The starting design is a nanobody (VHH) of 120 residues, modelled against a PPOX class F420-dependent oxidoreductase from Dictyobacter. It sits across the target's N-terminal stretch and a nearby loop. Every structure and effect described here is predicted, and none comes from a binding measurement.

Target sequence: MSIEKEQASTPVSFDYLNGEQFILLKTFRKSGQAVPTPVWFAQDQGKLYITTMKGAAKVKRIHNNGSVLLAPCNRGGAVHGPEISGLGRELPLSEQPHAKEVLARKYGLLYKIIMTIGKLRKTQQTILEIQPGQ

Starting nanobody: QVQLQESGGGLVQPGGSLRLSCAASGSISYIYDTGWYRQTPGNQRELVATIYGGGGTKYADSLKGRFTISRENAENTVYLQMNSLKPEDTAIYYCKYRIFVSATTTRNYWGQGTQVTVSS

Structure prediction before any mutation:
């Protein structure tokens, strides 16, 4: 027999994503249309860090509207867990070294390969930070 | 609306092993985490091990790798394999499911507990 007790609302944190390799990140056009993209993420101190290209449309969308939705997904974007709210921003350059270290710890060699390919193609990477929303 | 059935406890000699199981039934939405806590008389329940919806695990430092948590998603069952048991592991072991009820809110469900006694 289980004991069930009504509790005050407990804020949802990102810990349930522990063990996940991808999230489906939804950013919003000015029209309100959601644009889903599967992304790598790394968790640190209740926040998520996402590496992406500096000129990517998702970065521009977050500058216009920081409200995002996210859910755990497979590599192809098929969702397998609950969608939750987040608040995103592009990290200033001074904050990016720590976030890059966190991403490198999670993805290891794969992260280094991606960053090396970016250097060879002369593409600039940036970091998005997501905090829990609502 | 969620019911938990624990099993696998009992009396075991020091150095022995037990496997606890906890089957959940009812309206099971997405799982935030599920795991095991233990309690001795006069003390607060303490985390033993938990496994998150994404499959990551967390263990209490005091276990030093003697316990392993796993789950069977098709049957909504979580297991705790306890090896190299010591008298200080004697406690009531409770399973817990933490389940999403909305995008921002979770609810905890607890089992009734199963006694584990490690004694000669």
């Amino acid at each position: 027999m289980s004991i069930e007790k009504e509790q005050a609302s407990t804020p949802v944190s990102f810990d349930y994503l522990n063990g996940e390799q991808f999230i489906l990140l939804k950013t919003f056009r000015k029209s309100g249309q959601a644009v889903p993209t599967p992304v790598w993420f790394a968790q640190d101190q209740g926040k998520l860090y996402i590496t992406t290209m500096k000129g990517a449309a998702k970065v521009k969308r977050i500058h216009n509207n920081g409200s995002v939705l996210l859910a755990p997904c497979n590599r192809g974007g098929a969702v397998h867990g609950p969608e939750i709210s987040g608040l995103g921003r592009e990290l200033p350059l001074s904050e990016q070294p720590h976030a890059k270290e966190v991403l490198a710890r999670k993805y290891g060699l794969l992260y280094k390969i991606i960053m090396t390919i970016g250097k060879l193609r002369k593409t600039q990477q940036t970091i998005l930070e997501i905090q829990p929303g609502q | 609306q969620v019911q938990l059935q624990e099993s696998g406890g009992g009396l075991v000699q020091p150095g022995g092993s037990l496997r606890l199981s906890c089957a959940a039934s009812g309206s099971i939405s997405y799982i935030y985490d599920t795991g095991w806590y233990r309690q001795t008389p006069g003390n607060q329940r303490e985390l033993v091990a938990t496994i998150y919806g994404g499959g990551g695990t967390k263990y209490a430092d005091s276990l030093k790798g003697r316990f392993t948590i796993s789950r069977e998603n098709a049957e909504n069952t979580v297991y705790l394999q306890m090896n190299s048991l010591k008298p200080e592991d004697t406690a009531i072991y409770y399973c817990k499911y933490r389940i999403f009820v909305s995008a921002t809110t979770t609810r905890n469900y607890w089992g009734q507990g199963t006694q584990v006694t490690v004694s000669s």

Numbering is sequential along each chain, without an antibody scheme. The binder's CDR1 and CDR2 meet a short target helix holding Asp15 and Tyr16, with CDR2 continuing to Asn18. CDR3 lies by the target's Val12 and reaches Glu4, while the binder's Tyr30 and Phe100 rest on the loop at Pro82. Replacements are always in the binder, and the residues they contact are the target's. Each mutant is made from and compared with the reference, the best design so far.

Y52K/Y109H replaces the CDR2 tyrosine lying against Asp15, Tyr16 and Asn18, and a CDR3 tyrosine with no lasting contact. Predicted binding is worse than that of the reference. Lys52 only grazes Tyr16 and Asn18, and His109 makes no stable contact. The binder shifts, bringing its Tyr30 against Val79 and His80 but losing hydrogen bonds to Ser13 and Tyr16. A flexible lysine probably covers the helix less well than a ring.

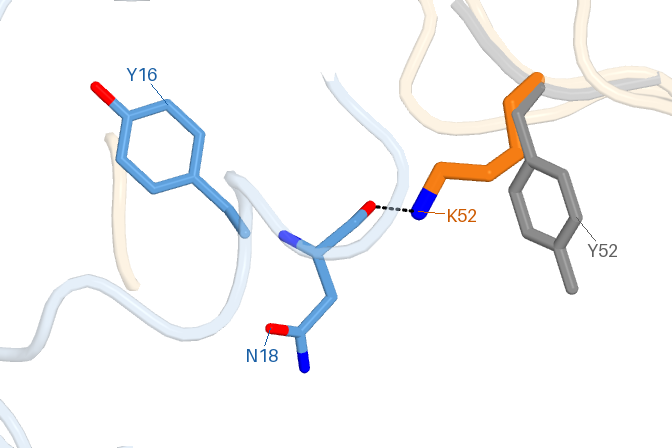
Y52K near target Tyr16 and Asn18, with the old binder overlaid on the new pose; close-ups show old side chains gray, new ones orange and target residues blue. Dashes in these pictures mark polar contacts in a single prediction; some don't hold up in repeat predictions, and the text doesn't count them.

G53L/T106D/R107Q changes a CDR2 glycine that brushes Tyr16 and Glu20, a CDR3 threonine that brushes Thr10 and Val12, and the arginine salt-bridged to Glu4. The combination appears highly detrimental to predicted binding. The mutant cannot be placed reliably. Leucine may crowd the turn, and the other replacements make CDR3 more negative near an acidic stretch of the target.

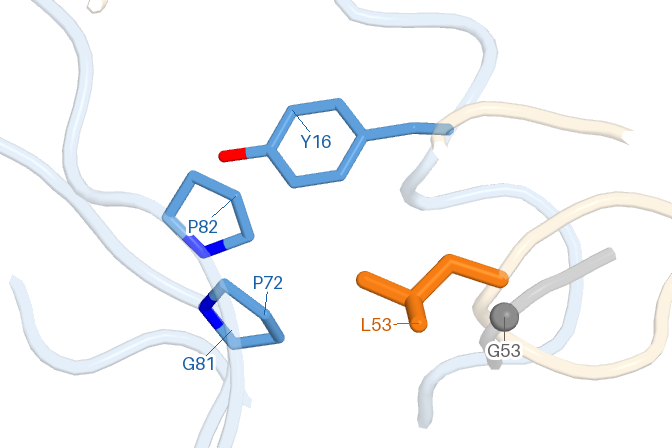
G53L with target Tyr16, Pro72, Gly81 and Pro82.

Y32I/F100V/A103P alters Tyr32 of CDR1, which hydrogen-bonds to Ser13 and leans on Asp15 and Tyr16, and Phe100 of CDR3, nestled among Val12, Tyr16 and Pro82. Ala103 lightly contacts Val12, Glu83 and Ile84. Relative to the reference, predicted binding deteriorates sharply. No dependable pose emerges. The smaller branched side chains probably leave gaps where the rings were, and proline may restrict the loop.

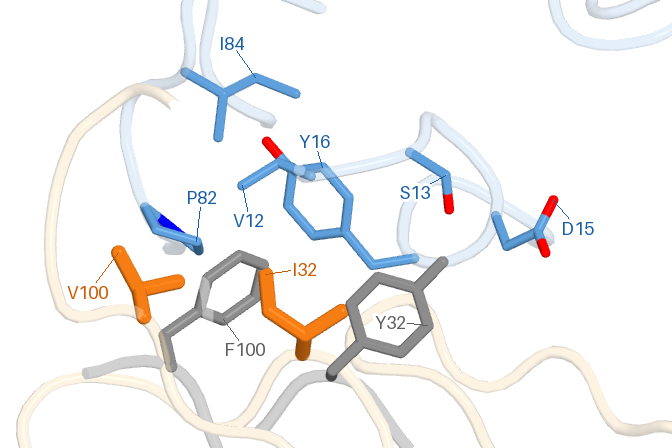
Y32I and F100V with target Val12, Ser13, Asp15, Tyr16, Pro82 and Ile84.

Y32L/T106G/R107D takes Tyr32 off Ser13 and the helix, removes the threonine beside Thr10 and Val12, and reverses the charge facing Glu4. Modelled binding is far worse than that of the reference. The binder's position is uncertain. Leucine cannot supply tyrosine's side-chain hydrogen bond, and aspartate would be expected to repel Glu4, but neither effect is tested alone.

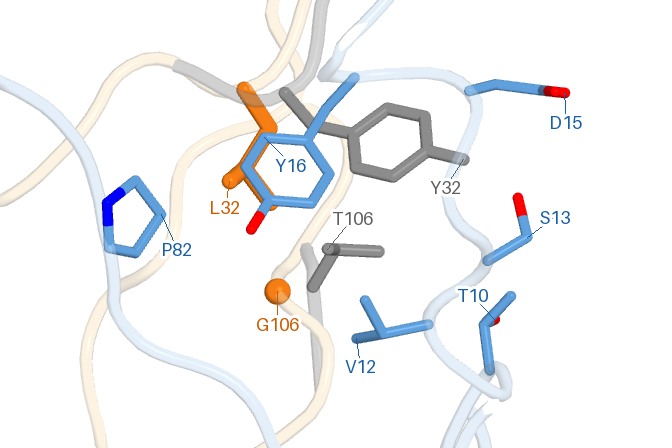
Y32L and T106G overlaid on the earlier design's pose, with target Thr10, Val12, Ser13, Asp15, Tyr16 and Pro82.

Y30W/G55A/G56K enlarges the CDR1 ring resting on Gly81 and Pro82 and replaces CDR2 glycines at Asn18, which Gly55 skims and Gly56 binds backbone to backbone. The set appears very damaging to computed binding. No arrangement is trustworthy. Glycine permits backbone angles that other residues resist, so the turn may be strained, or tryptophan may simply be too large.

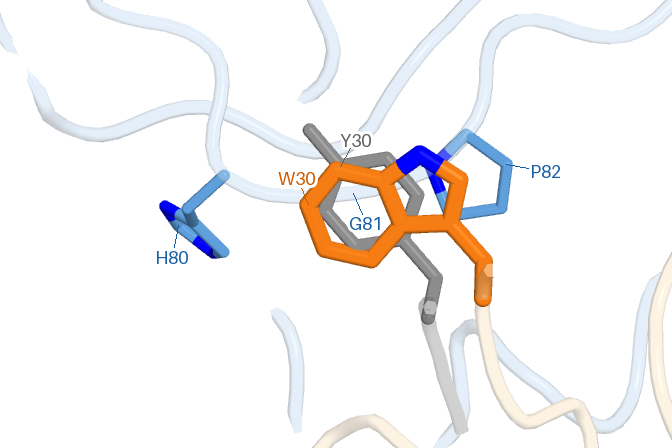
Y30W with target His80, Gly81 and Pro82.

G54T/T104R/Y109V changes Gly54 and Thr104, whose backbones hydrogen-bond to those of Tyr16 and Val12 respectively, along with Tyr109, which has no regular partner. Predicted binding falls far below the reference. The complex is poorly defined. Backbone bonds need a close approach, which a branched residue in the turn or a long arginine in CDR3 could obstruct.

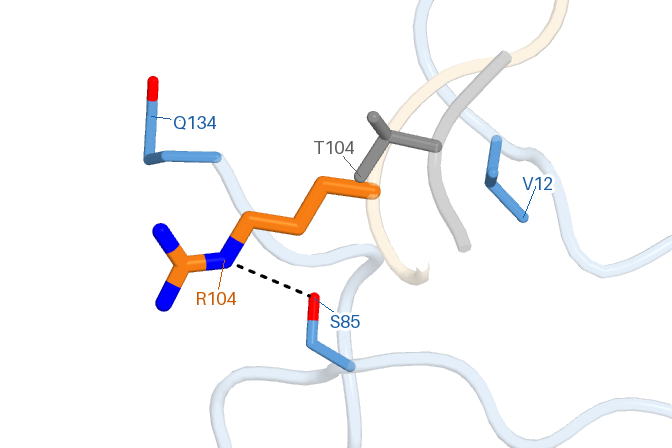
T104R with target Val12, Ser85 and Gln134.

Y32W/G56N/F100S replaces the tyrosine at Ser13 and the helix, the glycine bonded to Asn18, and the phenylalanine among Val12, Tyr16 and Pro82. Binding is predicted to be much worse than that of the reference. There is no credible pose to inspect. Serine would leave a hydrophobic patch largely uncovered, though the other replacements may contribute.

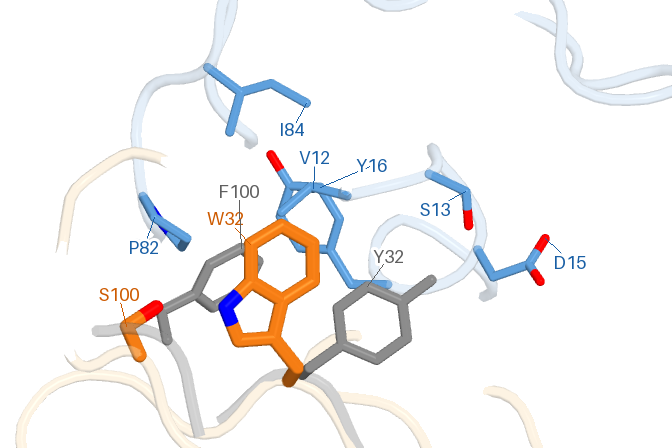
Y32W and F100S overlaid on the earlier design's pose, with target Val12, Ser13, Asp15, Tyr16, Pro82 and Ile84.

G53L/F100Y puts leucine at the glycine near Tyr16 and Glu20 and adds a hydroxyl to the ring against Val12, Tyr16 and Pro82. The pair appears strongly detrimental to modelled binding. The mutant finds no well-defined position. Burying a hydroxyl can be costly, but G53L also belongs to an earlier mutant that fares similarly and could be responsible here.

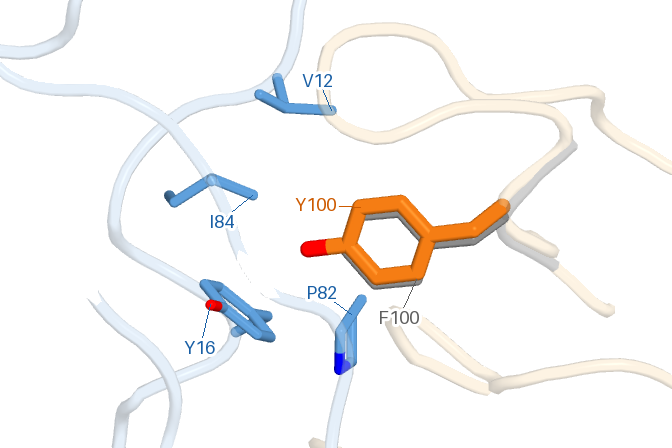
F100Y with target Val12, Tyr16, Pro82 and Ile84.

Y30V/F100W/T106N shrinks the residue on Gly81 and Pro82, enlarges the ring by Val12, Tyr16 and Pro82, and swaps the threonine that grazes Thr10 and Val12. Against the reference, computed binding deteriorates greatly. Placement is unreliable. Both ring replacements border Pro82, so the fit around it may be spoiled.

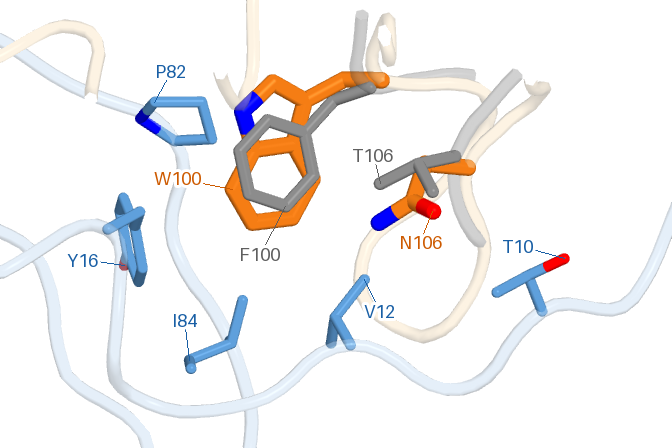
F100W and T106N with target Thr10, Val12, Tyr16, Pro82 and Ile84.

Y52F/K58E removes the hydroxyl from the ring on Asp15, Tyr16 and Asn18 and reverses the charge of a CDR2 lysine with no persistent contact. Predicted binding is better than that of the reference, and this mutant takes its place. Phe52 keeps the same partners, while Glu58 does not engage the target. The ring apparently suffices at 52, but the contacts do not explain the gain or assign it to either replacement.

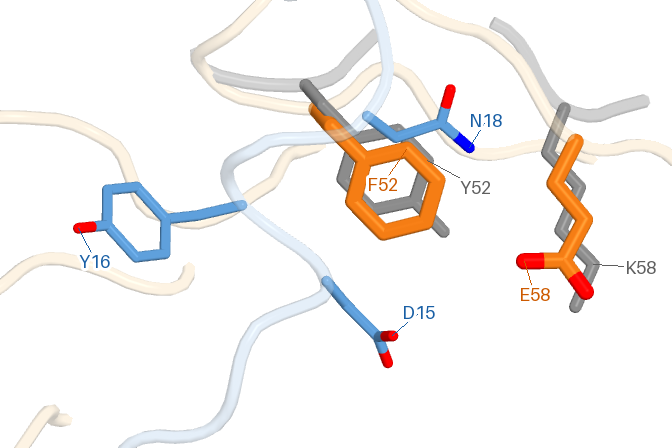
Y52F and K58E with target Asp15, Tyr16 and Asn18.

Y32E/R98Y replaces Tyr32, which in the new reference lies on Ser13, Asp15 and Tyr16 and hydrogen-bonds to Ser13 and the Asp15 backbone. It also replaces Arg98 of CDR3, which rests on Thr10 and bonds to the Pro11 backbone. The pair appears very harmful to predicted binding. No pose can be trusted. Glutamate would bring like charge next to Asp15, and tyrosine may not reproduce arginine's hydrogen bond.

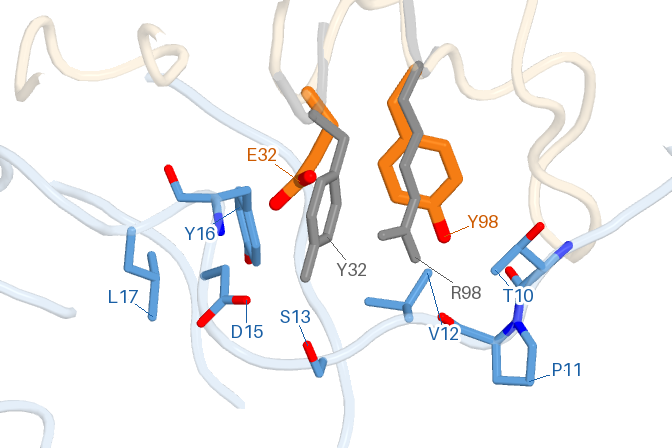
Y32E and R98Y overlaid on the earlier design's pose, with target Thr10, Pro11, Val12, Ser13, Asp15, Tyr16 and Leu17.

G54N adds a side chain to the CDR2 glycine bonded to the Tyr16 backbone. Relative to the reference, modelled binding deteriorates. Asn54 hydrogen-bonds to Glu20 and the backbones of Tyr16 and Asn18, and the binder's Ala103 gains contact with Ile84 and Ser85. However, binder residues Tyr30, Tyr32 and Phe52 lose their packing against Gly81, Asp15 and Asn18, respectively. The new polar bonds, which must compete with water, seem not to repay that loss.

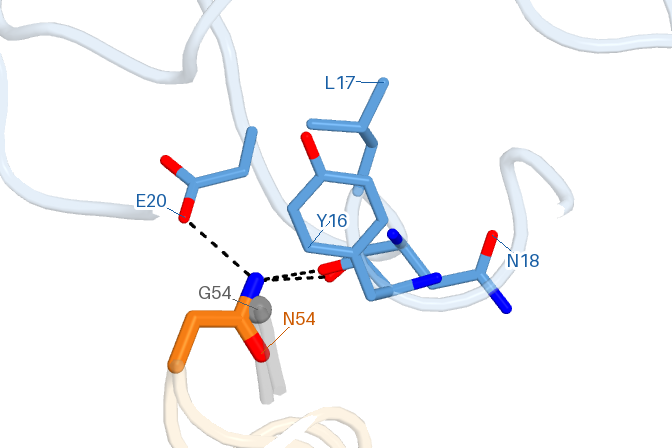
G54N with target Tyr16, Leu17, Asn18 and Glu20.

T105H/T106S/N108I changes CDR3, where Thr105 lies against Ser9, Thr106 now hydrogen-bonds to the Thr10 backbone, and Asn108 skims Glu6, Gln7 and Thr10. Computed binding is better than that of the reference, so all three replacements are carried forward. His105 spreads across Ser9, Thr10 and Pro11, Ser106 preserves the bonds to Thr10, and Ile108 stays peripheral. The binder's Arg107 gains a bond to the Gln7 backbone, and its Tyr32 now bonds to Ser13 through that residue's backbone. Broader coverage by histidine is a plausible cause, though not an isolated one.

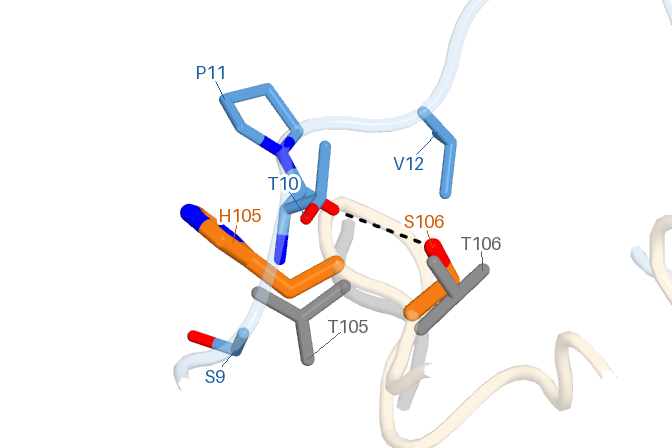
T106S and T105H with target Ser9, Thr10, Pro11 and Val12.

Y30Q/S106M replaces the ring on Gly81 and Pro82 and the serine bonded to the Thr10 backbone. The combination appears severely detrimental to computed binding. The binder has no convincing placement. Glutamine offers proline no aromatic face, and methionine is bulkier than serine and lacks its hydroxyl, so either could matter.

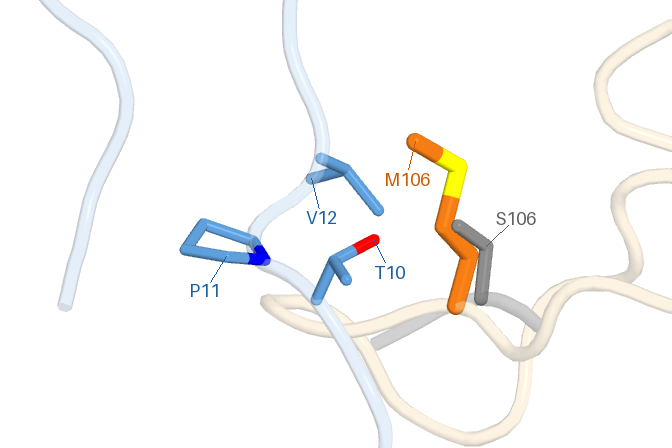
S106M with target Thr10, Pro11 and Val12.

F52Y/G56S/H105T restores the original residues at 52, on Asp15, Tyr16 and Asn18, and at 105, along Ser9 to Pro11. It also replaces the glycine bonded to Asn18. Predicted binding drops steeply from the reference. Tyr52 keeps its partners, but Thr105 makes only glancing contact and the binder's Arg107 releases Gln7. Ser56 touches Asn18, yet the backbone bonds from binder positions 55 and 56 to that residue disappear. Despite added bonds to Ser13 and Thr10, a disturbed turn and thinner CDR3 coverage probably dominate.

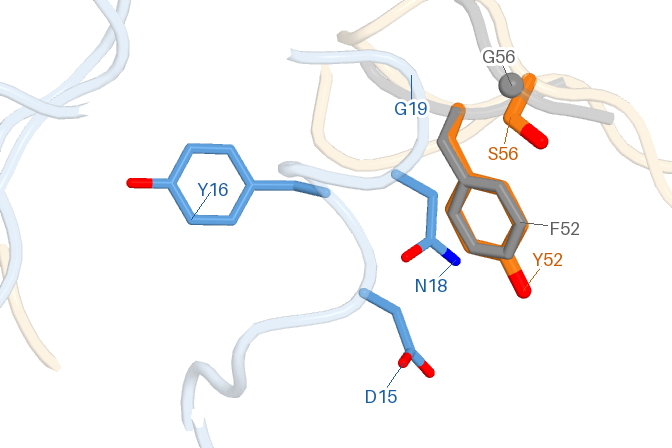
F52Y and G56S with target Asp15, Tyr16, Asn18 and Gly19.

H105Y exchanges the CDR3 histidine lying along Ser9, Thr10 and Pro11 for tyrosine. Binding is predicted to be better than that of the reference, and this mutant becomes the reference. Tyr105 settles against Pro11 alone, and the binder's Arg107 loses its bond to Gln7. Aromatic rings stack well on proline, so a better fit there may outweigh the narrower contact.

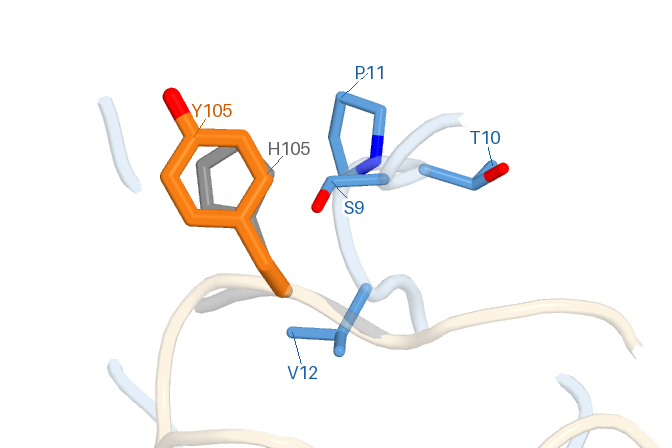
H105Y with target Ser9, Thr10, Pro11 and Val12.

F52T substitutes a small polar residue for the CDR2 ring covering Asp15, Tyr16 and Asn18. It appears highly detrimental to modelled binding. Thr52 touches Tyr16 and bonds to the Asn18 backbone but no longer lies against Asp15. The binder's Gly55 loses Asn18 and its Arg98 loses Thr10 and Pro11, although Ser106 and Ile108 gain contact with Thr10. This lone replacement suggests that the ring both covers the helix and steadies the wider interface.

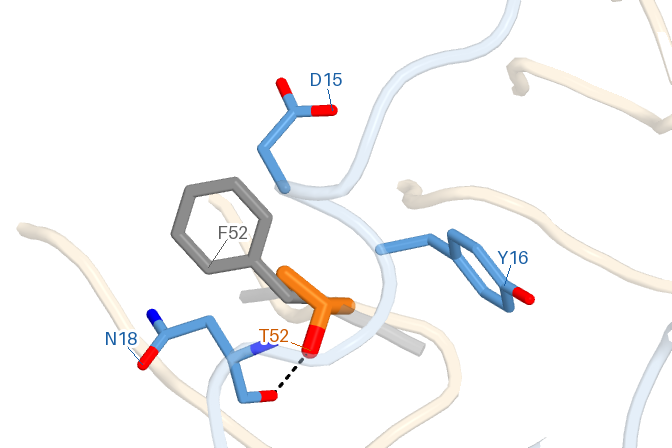
F52T with target Asp15, Tyr16 and Asn18.

G54N/A103F changes the glycine bonded to Tyr16 and the CDR3 alanine at the edge of Val12, Glu83 and Ile84. Compared with the reference, predicted binding deteriorates sharply. Asn54 again bonds to Tyr16, Asn18 and Glu20, while Phe103 meets Leu69 and Ile84 and forms a backbone bond with Ser85. But the binder's Phe52, Gly55 and Gly56 all lose their hold on Asn18, which probably costs more than these additions supply. The phenylalanine's own effect is unresolved.

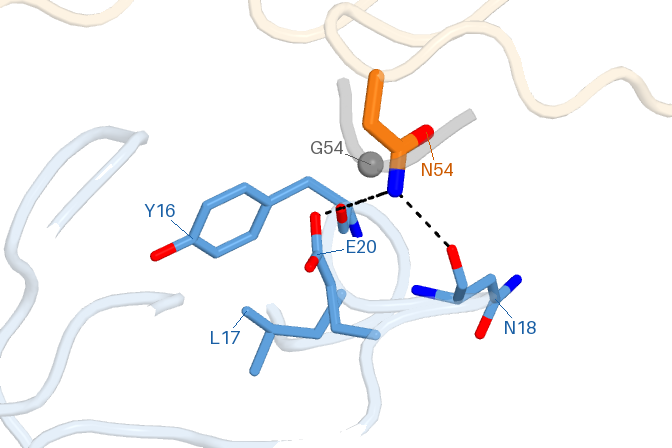
G54N with target Tyr16, Leu17, Asn18 and Glu20.

The best design overall is the H105Y mutant, which differs from the start by Y52F/K58E/T105Y/T106S/N108I. Its interface is modelled with confidence, and its predicted binding is far better than that of the starting design.

Final nanobody: QVQLQESGGGLVQPGGSLRLSCAASGSISYIYDTGWYRQTPGNQRELVATIFGGGGTEYADSLKGRFTISRENAENTVYLQMNSLKPEDTAIYYCKYRIFVSATYSRIYWGQGTQVTVSS

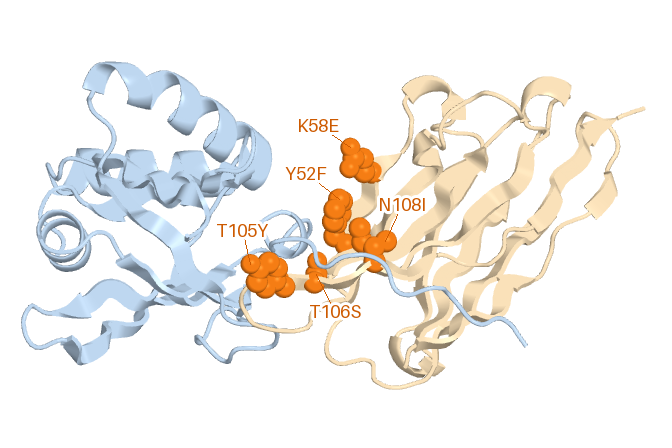
The whole final complex, with the target pale blue, the binder pale orange and side chains that differ from the start as orange spheres.

For this target, the predictions favor a binder that combines aromatic packing with close backbone pairing. The clearest preferences are a ring at binder position 52, over Asp15, Tyr16 and Asn18, and tyrosine over histidine at 105, against Pro11. They also favor keeping Tyr30 on Gly81 and Pro82, Tyr32 at Ser13 and the helix, and Phe100 among Val12, Tyr16 and Pro82, although these are only replaced alongside other residues.

In CDR2, the favored turn keeps glycines at 53 to 56, letting its backbone bond to the target's Tyr16 and Asn18. In CDR3, Arg98, Thr104 and a small hydroxyl residue at 106 hold the target's backbone from Thr10 to Val12. Glu58 and Ile108 are retained without evidence of individual benefit. The predictions argue against side chains in the glycine turn, non-aromatic residues at 52 and, less certainly, acidic residues facing the target's Asp15 or Glu4. Extra hydrogen bonds tend not to help when they come at the expense of existing ring packing or the hold on Asn18.